Client: My target is a glutaredoxin-like protein from Streptomyces. Where does my nanobody sit on it?

Target sequence: MQGTLTMYSTTWCGYCRRLKSQLDREGISYVEINIEEDPQSAAFVEKANNGNQTVPTVLVVPPNGGENIVMTNPSLAQVKQALAI

Starting nanobody: QVQLQESGGGLVQAGGSLRLSCAASGSTGDFLYMGWYRQAPGKEREFVAAILGSINGQYADSVKGRFTISRDNAKNTVYLQMNSLKPEDTAVYYCAVLTLGSFNTGYWGQGTQVTVSS

Structure prediction before any mutation:
């Protein structure tokens, strides 16, 4: 079972590039949003990170209406656990 | 509070098309995420498509090229255009919405049935 995975990033985020590579290698689907290009997404990242635009920030929306999971700079293992995979 | 009303489901022959709508009402100014999920009988709910802060959508592999998600911000409505429908697309389709003020749990509609006959 997999919910949706959204990664909030910036162009020069090294941790973002590493996490993307890991997700791609595992064949895990996700949407990437560059917060430099989307003010609403930047506002979400700030709200999720105590006023800071910290990236990568990851949002997992489970398919069954459970609690959504927001993680800051997570490991691949943490992402997989949030996706229940 | 946000209230969601799905519409546009129904019975259609394979190869046909349907357009689903999800109208959001209430405190609706700050949509972070609008998406569609589906659940076939005896199966788990699965992701179909979502649109996040932009007009570009994300799609499950099984529907890419056949389904298009879009939104009308003036009407606070998200649409799912479903083309080239297959019997495997038969499911209850649910709308899901997240706001900046309520991203922990979000909001879900009651669902609309789509049935694709062969």
């Amino acid at each position: 079972m997999q919910g949706t995975l959204t990664m909030y990033s910036t162009t020069w985020c090294g941790y973002c590039r590493r996490l993307k590579s890991q997700l791609d290698r595992e064949g895990i689907s996700y949407v990437e949003i560059n917060i430099e290009e989307d003010p609403q997404s930047a506002a979400f990242v700030e709200k999720a990170n105590n006023g800071n635009q910290t990236v990568p920030t990851v949002l997992v929306v489970p398919p069954n209406g459970g609690e959504n999971i927001v993680m800051t700079n997570p490991s691949l293992a943490q992402v997989k656990q949030a996706l229940a995979i | 509070q946000v209230q969601l009303q799905e519409s546009g489901g129904g019975l259609v022959q394979a190869g046909g098309s349907l357009r689903l709508s999800c109208a959001a009402s209430g405190s609706t100014g700050d949509f972070l995420y609008m998406g569609w999920y589906r659940q076939a009988p005896g199966k788990e709910r699965e992701f179909v498509a979502a649109i996040l802060g932009s007009i570009n959508g994300q799609y499950a592999d099984s529907v890419k090229g056949r389904f298009t998600i879009s939104r009308d911000n003036a009407k606070n409505t998200v649409y799912l255009q479903m083309n080239s429908l297959k019997p495997e697309d038969t499911a209850v389709y649910y709308c899901a919405v997240l706001t900046l003020g309520s991203f922990n749990t979000g909001y879900w509609g009651q669902g609309t049935q789509v049935t694709v006959s062969s």

Consultant: It covers a face made of strands, a neighbouring helix and loops. The strands carry target T4, T6, V31 and I33, the helix carries Q40, F44 and K47, and one loop carries N68. Numbering runs sequentially along each chain, with no antibody scheme. Every structure and binding effect I describe is inferred by computation, not observed.

Client: If the nanobody carried L100G/G101Y/N104D, would it lose grip on the target?

Consultant: Yes, its predicted grip loosens greatly, and no reliable pose emerges. In the starting CDR3, L100 rests on target A43 and F44, G101 grazes K47, and N104 hydrogen-bonds to N68. Losing leucine's hydrophobic cover may matter, but the three mutations can't be separated.

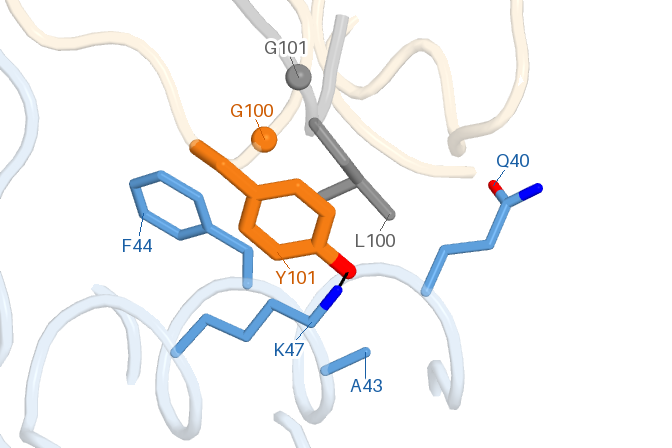
L100G and G101Y near target Q40, A43, F44 and K47, with old side chains gray, new ones orange and target residues blue. Throughout, dashed lines are the polar contacts of just the one model drawn; some don't hold up in repeat predictions, and the text doesn't count them.

Client: What is your verdict on L52F: a help, a hindrance or neither?

Consultant: Neither, by prediction. At this CDR2 position, both residues lie against target T6, V31 and I33, so the larger ring seems to add little. The starting design stays.

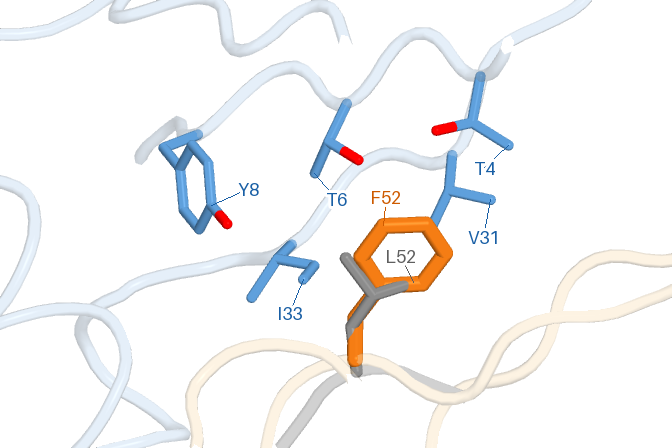
L52F beside target T6, V31 and I33.

Client: Does F103D improve binding?

Consultant: No, predicted binding is far worse, with no dependable pose. The CDR3 phenylalanine nestles against target F44, K47 and V70, while its backbone bonds to N68. Aspartate probably fails because it puts a short, charged group on a largely hydrophobic surface.

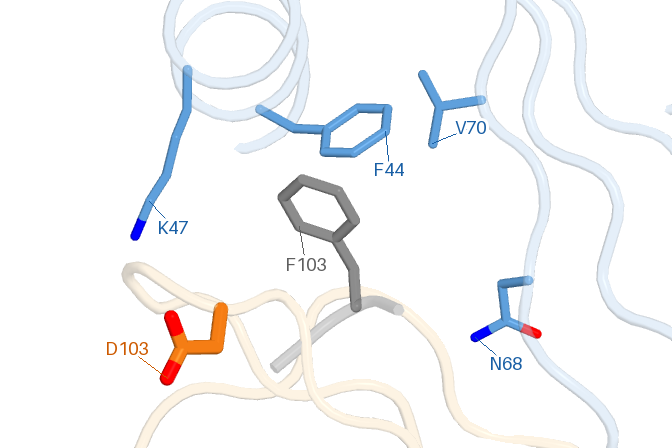
F103D, laid onto the earlier design's pose, near target F44, K47, N68 and V70.

Client: How does L52I alter recognition of the target?

Consultant: Modelled recognition improves, making this the best design so far. Isoleucine keeps target V31 and I33 but lets go of T6 in this model. Its branching close to the backbone may suit those strands, though the contacts alone don't explain the gain.

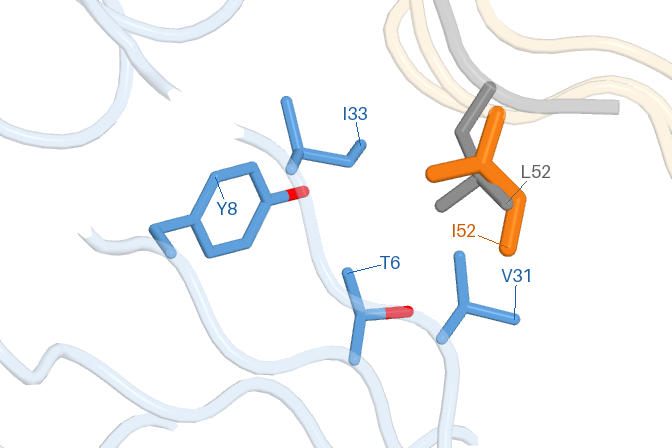
L52I beside target T6, V31 and I33.

Client: Could G29L/I52Y/L100F weaken the interaction?

Consultant: Yes, it is expected to weaken it severely, and the pose becomes uncertain. Binder G29, in CDR1, has no steady contact to lose. I52 lies on target V31 and I33, and L100 on A43, F44 and K47. Rings may crowd those spots, although phenylalanine was tolerated at 52.

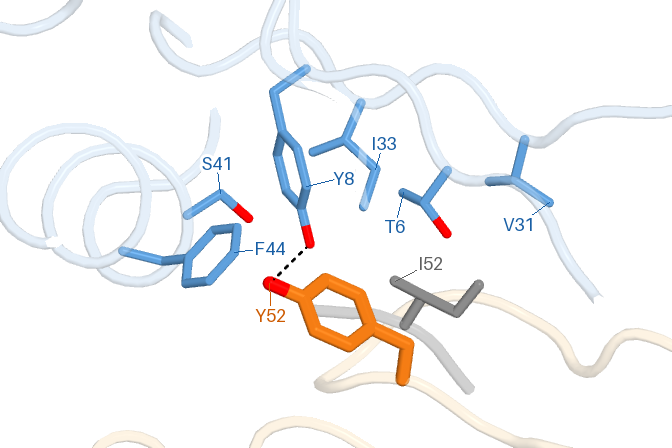
I52Y near target T6, Y8, V31 and I33.

Client: Would L32T/I52Y/G106R cost the nanobody its grip?

Consultant: Yes, the predicted grip is far looser, without a trustworthy pose. Binder L32, in CDR1, touches target Q40 and F44, and threonine offers less hydrophobic surface. G106, in CDR3, only brushes target N68. Sharing I52Y with the previous round makes that mutation a suspect, but it is never tried alone.

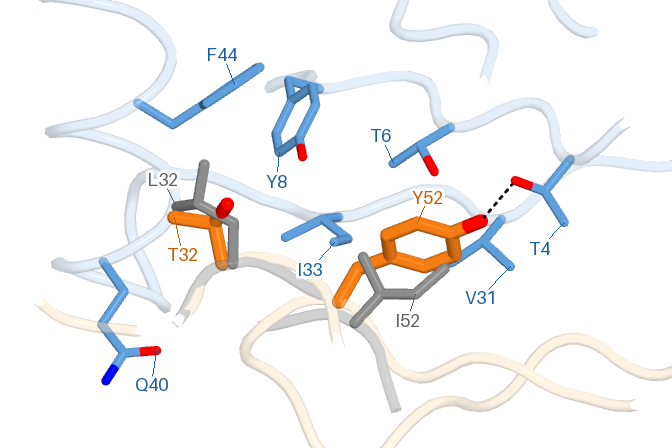
I52Y and L32T near target V31, I33, Q40 and F44.

Client: Is F31L/Y33I/S54R a help, a hindrance or neither?

Consultant: A hindrance, the prediction says. In CDR1, position 31 loses its backbone hydrogen bond to target Q40, and position 33 loses its bond to T4 and its packing on V61. In CDR2, arginine gives up the backbone bond that S54 makes to target D38. A new contact between binder N56 and target V31 apparently can't compensate.

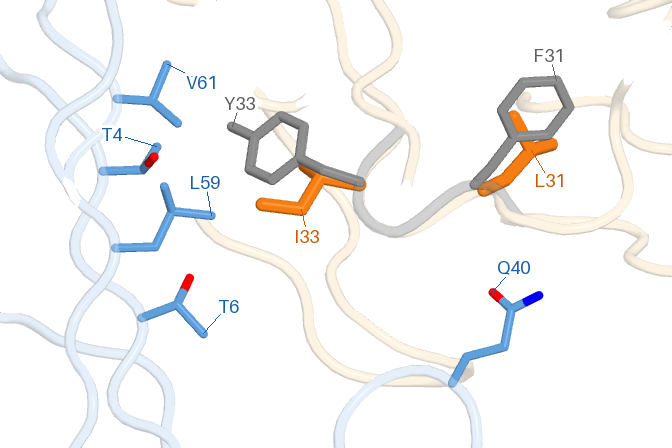
Y33I and F31L near target T4, Q40, L59 and V61.

Client: Does F31Y/I52L/L100Y improve binding?

Consultant: No, computed binding is much worse, and no pose is convincing. Binder F31 bonds to target Q40 through its backbone, which tyrosine could also do, and I52L undoes an earlier gain. I suspect the bulky tyrosine at 100, against target A43, F44 and K47, but can't single it out.

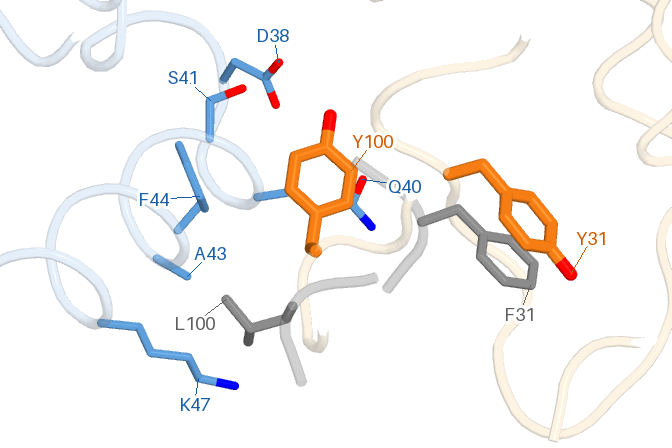
L100Y and F31Y near target Q40, A43, F44 and K47.

Client: How does Q58K/F103I change recognition?

Consultant: Predicted recognition worsens. Position 58, in CDR2, still touches target V31. Isoleucine at 103 keeps F44 and the backbone bond to N68, but no longer reaches K47, A48 or V70, suggesting that the ring's breadth matters. Binder Y33 also loses its bond to target T4, while binder E46 and N104 pick up target M1 and E67.

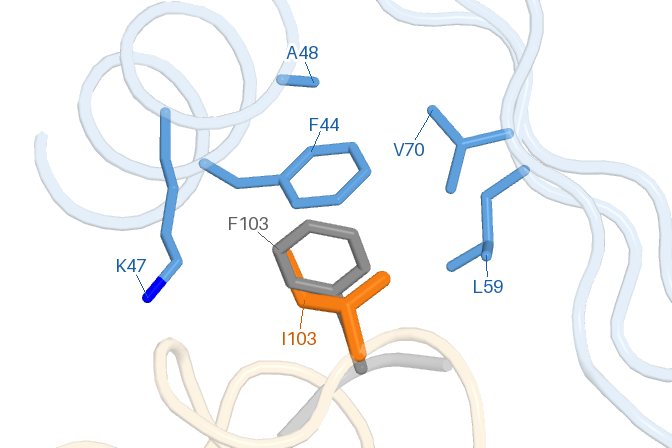
F103I near target F44, K47, A48 and V70.

Client: Could L32I/Q58K/N104G weaken the interaction?

Consultant: Unlikely; it is predicted to strengthen it, and all three carry forward. Binder K58 adds a hydrogen bond to target S29 while staying on V31. I32 keeps target F44 but leaves Q40, and binder L98 shifts from target N68 to L59. G104 preserves the bonds to N68, since they use its backbone. No single mutation can claim the gain.

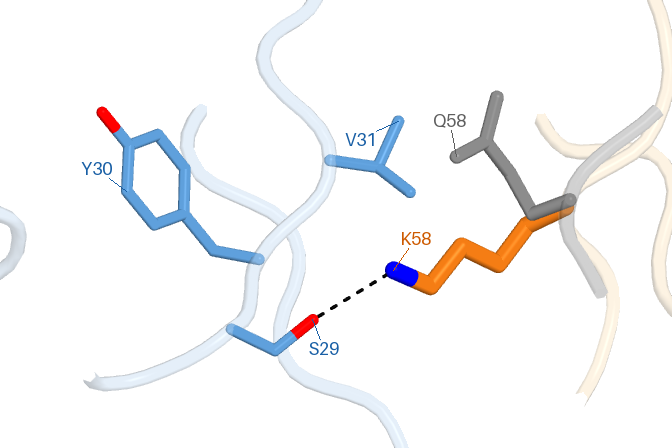
Q58K beside target S29, Y30 and V31.

Client: With D30S/F31N/T105S, would the grip slip?

Consultant: Yes, sharply in the prediction, leaving no credible pose. Binder D30 only skims target Q40, F31 bonds to it by the backbone, and T105 skims E67 and N68. Such light side-chain contacts don't explain so large a drop. Perhaps the loops lose their shape.

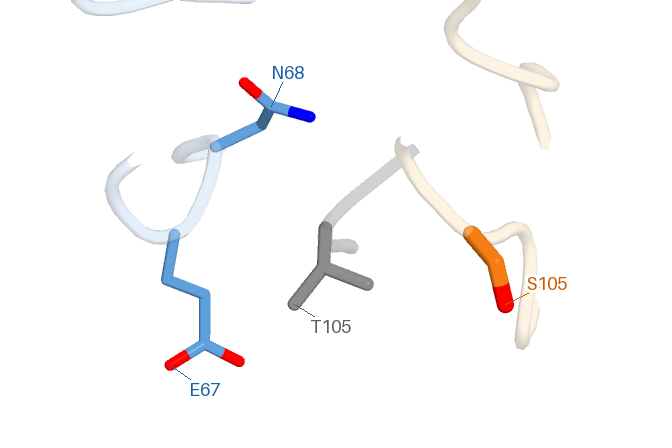
T105S, laid onto the earlier design's pose, near target E67 and N68.

Client: What is your verdict on F31I/Y33L/S54L?

Consultant: A major predicted hindrance, with the pose unresolved. Binder Y33 hydrogen-bonds to target T4, and S54 now bonds to D38 through both backbone and side chain. Leucine has no hydroxyl to offer at either spot. F31I changes the residue whose backbone holds target Q40, and its share is unclear from this round.

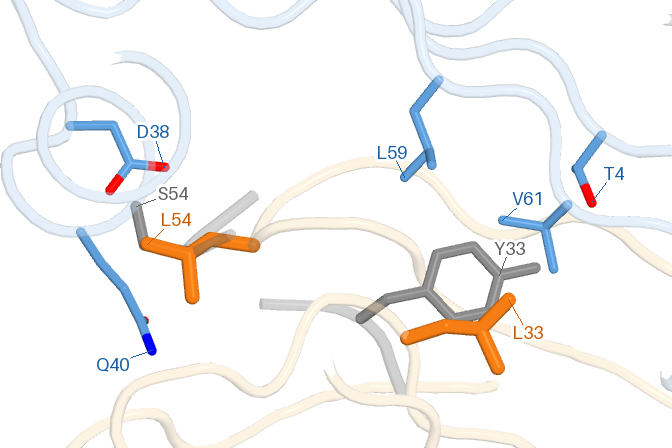
S54L and Y33L near target T4, D38, Q40 and V61.

Client: Does G29S/G57T improve binding?

Consultant: Yes, by prediction, and both join the best design so far. Neither glycine had a steady contact. Now binder S29 just grazes target Q40 and T57 grazes V31, while binder N56 takes over from I55 against target I33. Replacing flexible glycines may steady CDR1 and CDR2, though these contacts don't establish that.

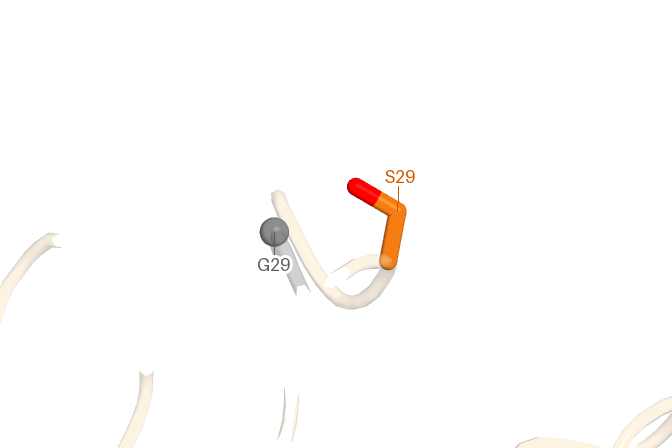
G29S, with no target residue close enough to be drawn.

Client: How does F31I alone alter recognition?

Consultant: Computed recognition is essentially unchanged, so F31 stays. In the best design so far it hardly touches target Q40, whereas isoleucine makes the backbone bond. The ring seems dispensable here, which points toward Y33L or S54L in the earlier combination.

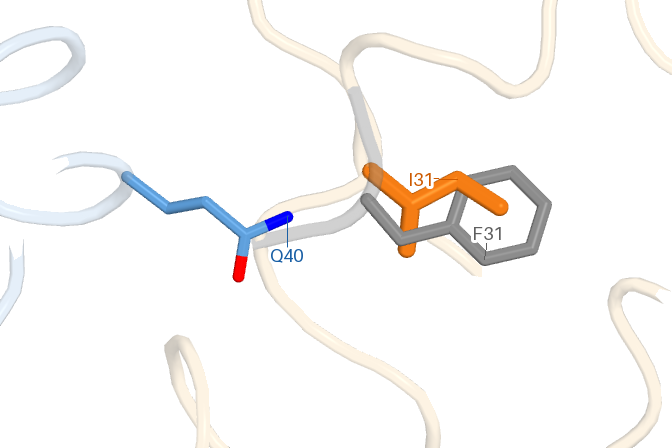
F31I beside target Q40.

Client: Could D30S/Y33L/S54L weaken the interaction?

Consultant: Yes, the model suggests it does. Binder position 30 still just brushes target Q40. L33 loses the bond to target T4 and scarcely reaches V61. L54 keeps its backbone bond to D38 and leans on D38 and Q40, but lacks serine's side-chain bond. Hydrophobic contact seems a poor substitute for these hydroxyls.

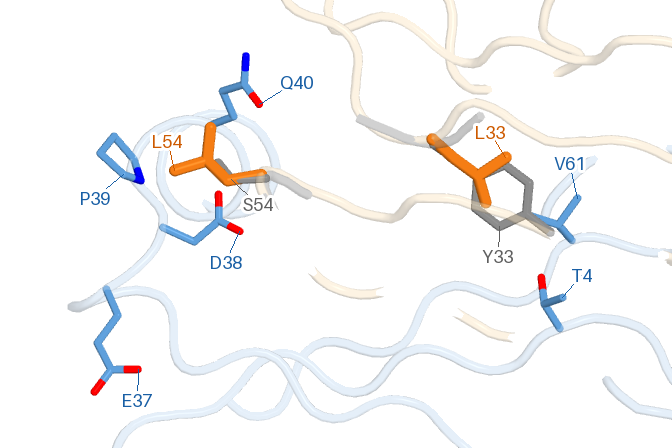
S54L and Y33L near target T4, D38, Q40 and V61.

Client: Would an L100K variant lose grip?

Consultant: Yes, the predicted loss is large, and no pose is reliable. Binder L100 covers target A43 and F44. Lysine brings a charge to that hydrophobic spot, near the like-charged target K47. Together with the glycine and aromatic variants, this suggests a need for a medium-sized aliphatic side chain.

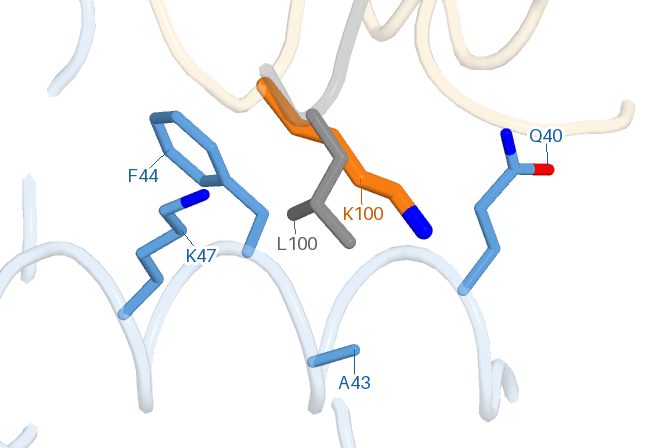
L100K near target A43, F44 and K47.

Client: Is I52L/L98H/F103N a help, a hindrance or neither?

Consultant: A severe hindrance in the model, which finds no firm pose. Binder I52 now touches target T6, V31 and I33, L98 lies on L59 and N68, and F103 on F44, A48 and V70. Two hydrophobic CDR3 residues turn polar at once, which plausibly explains the drop and echoes F103D.

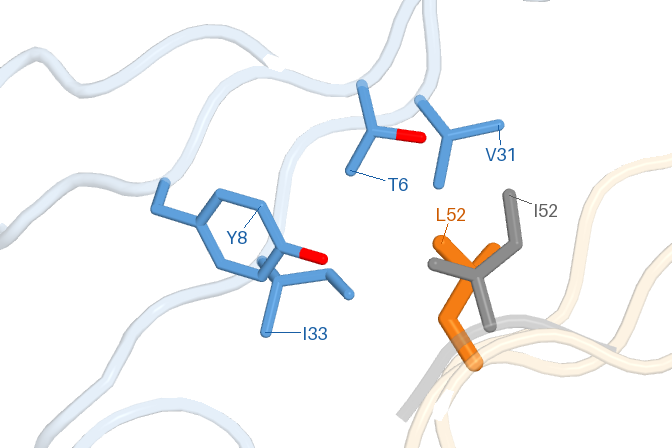
I52L beside target T6, V31 and I33.

Client: Does N56W improve binding?

Consultant: Yes, predicted binding improves, and the mutation is kept. At this CDR2 position, tryptophan retains asparagine's contacts with target V31 and I33 and extends to D38. Its broad ring probably covers the hydrophobic strand surface more fully.

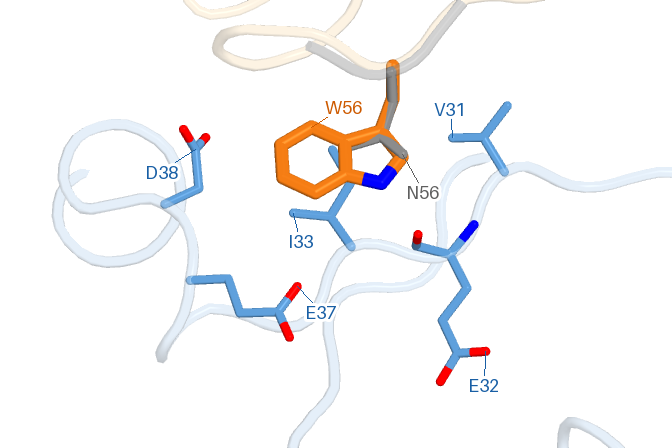
N56W near target V31, I33 and D38.

Client: Which design comes out best overall?

Consultant: The one carrying G29S/L32I/L52I/N56W/G57T/Q58K/N104G. It is predicted to bind far better than the start, with a confidently modelled interface.

Final nanobody: QVQLQESGGGLVQAGGSLRLSCAASGSTSDFIYMGWYRQAPGKEREFVAAIIGSIWTKYADSVKGRFTISRDNAKNTVYLQMNSLKPEDTAVYYCAVLTLGSFGTGYWGQGTQVTVSS

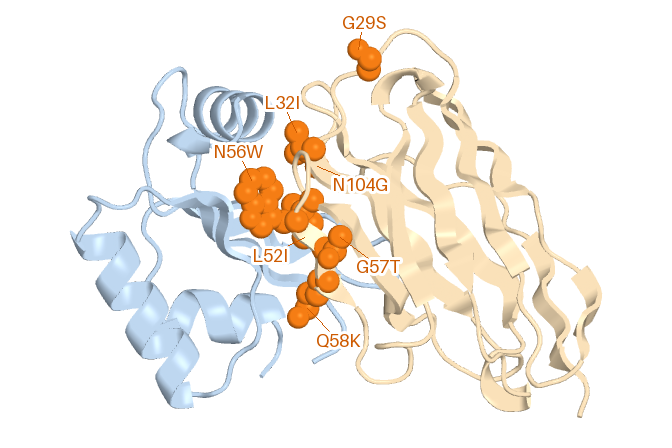
The final complex, with the target pale blue, the binder pale orange and side chains that differ from the start as orange spheres.

Client: So what does this target want from a binder?

Consultant: The predictions favor hydrophobic cover on two patches. Around target F44, they favor leucine at binder 100 and phenylalanine at 103, with I32 and L98 nearby. Over target V31 and I33, they favor isoleucine at 52 and tryptophan at 56.

They also favor hydrogen bonds around those patches: binder Y33 to target T4, S54 to D38, K58 to S29, and the backbone of 103 and 104 to N68. The evidence for these side chains, and for serine at 29 and threonine at 57, comes only from combined mutations.

The clearest thing to avoid is charge at binder 100 or 103. Less certainly, the predictions disfavor glycine or rings at 100, smaller residues at 103, tyrosine at 52, and loss of the hydroxyls at 33 and 54.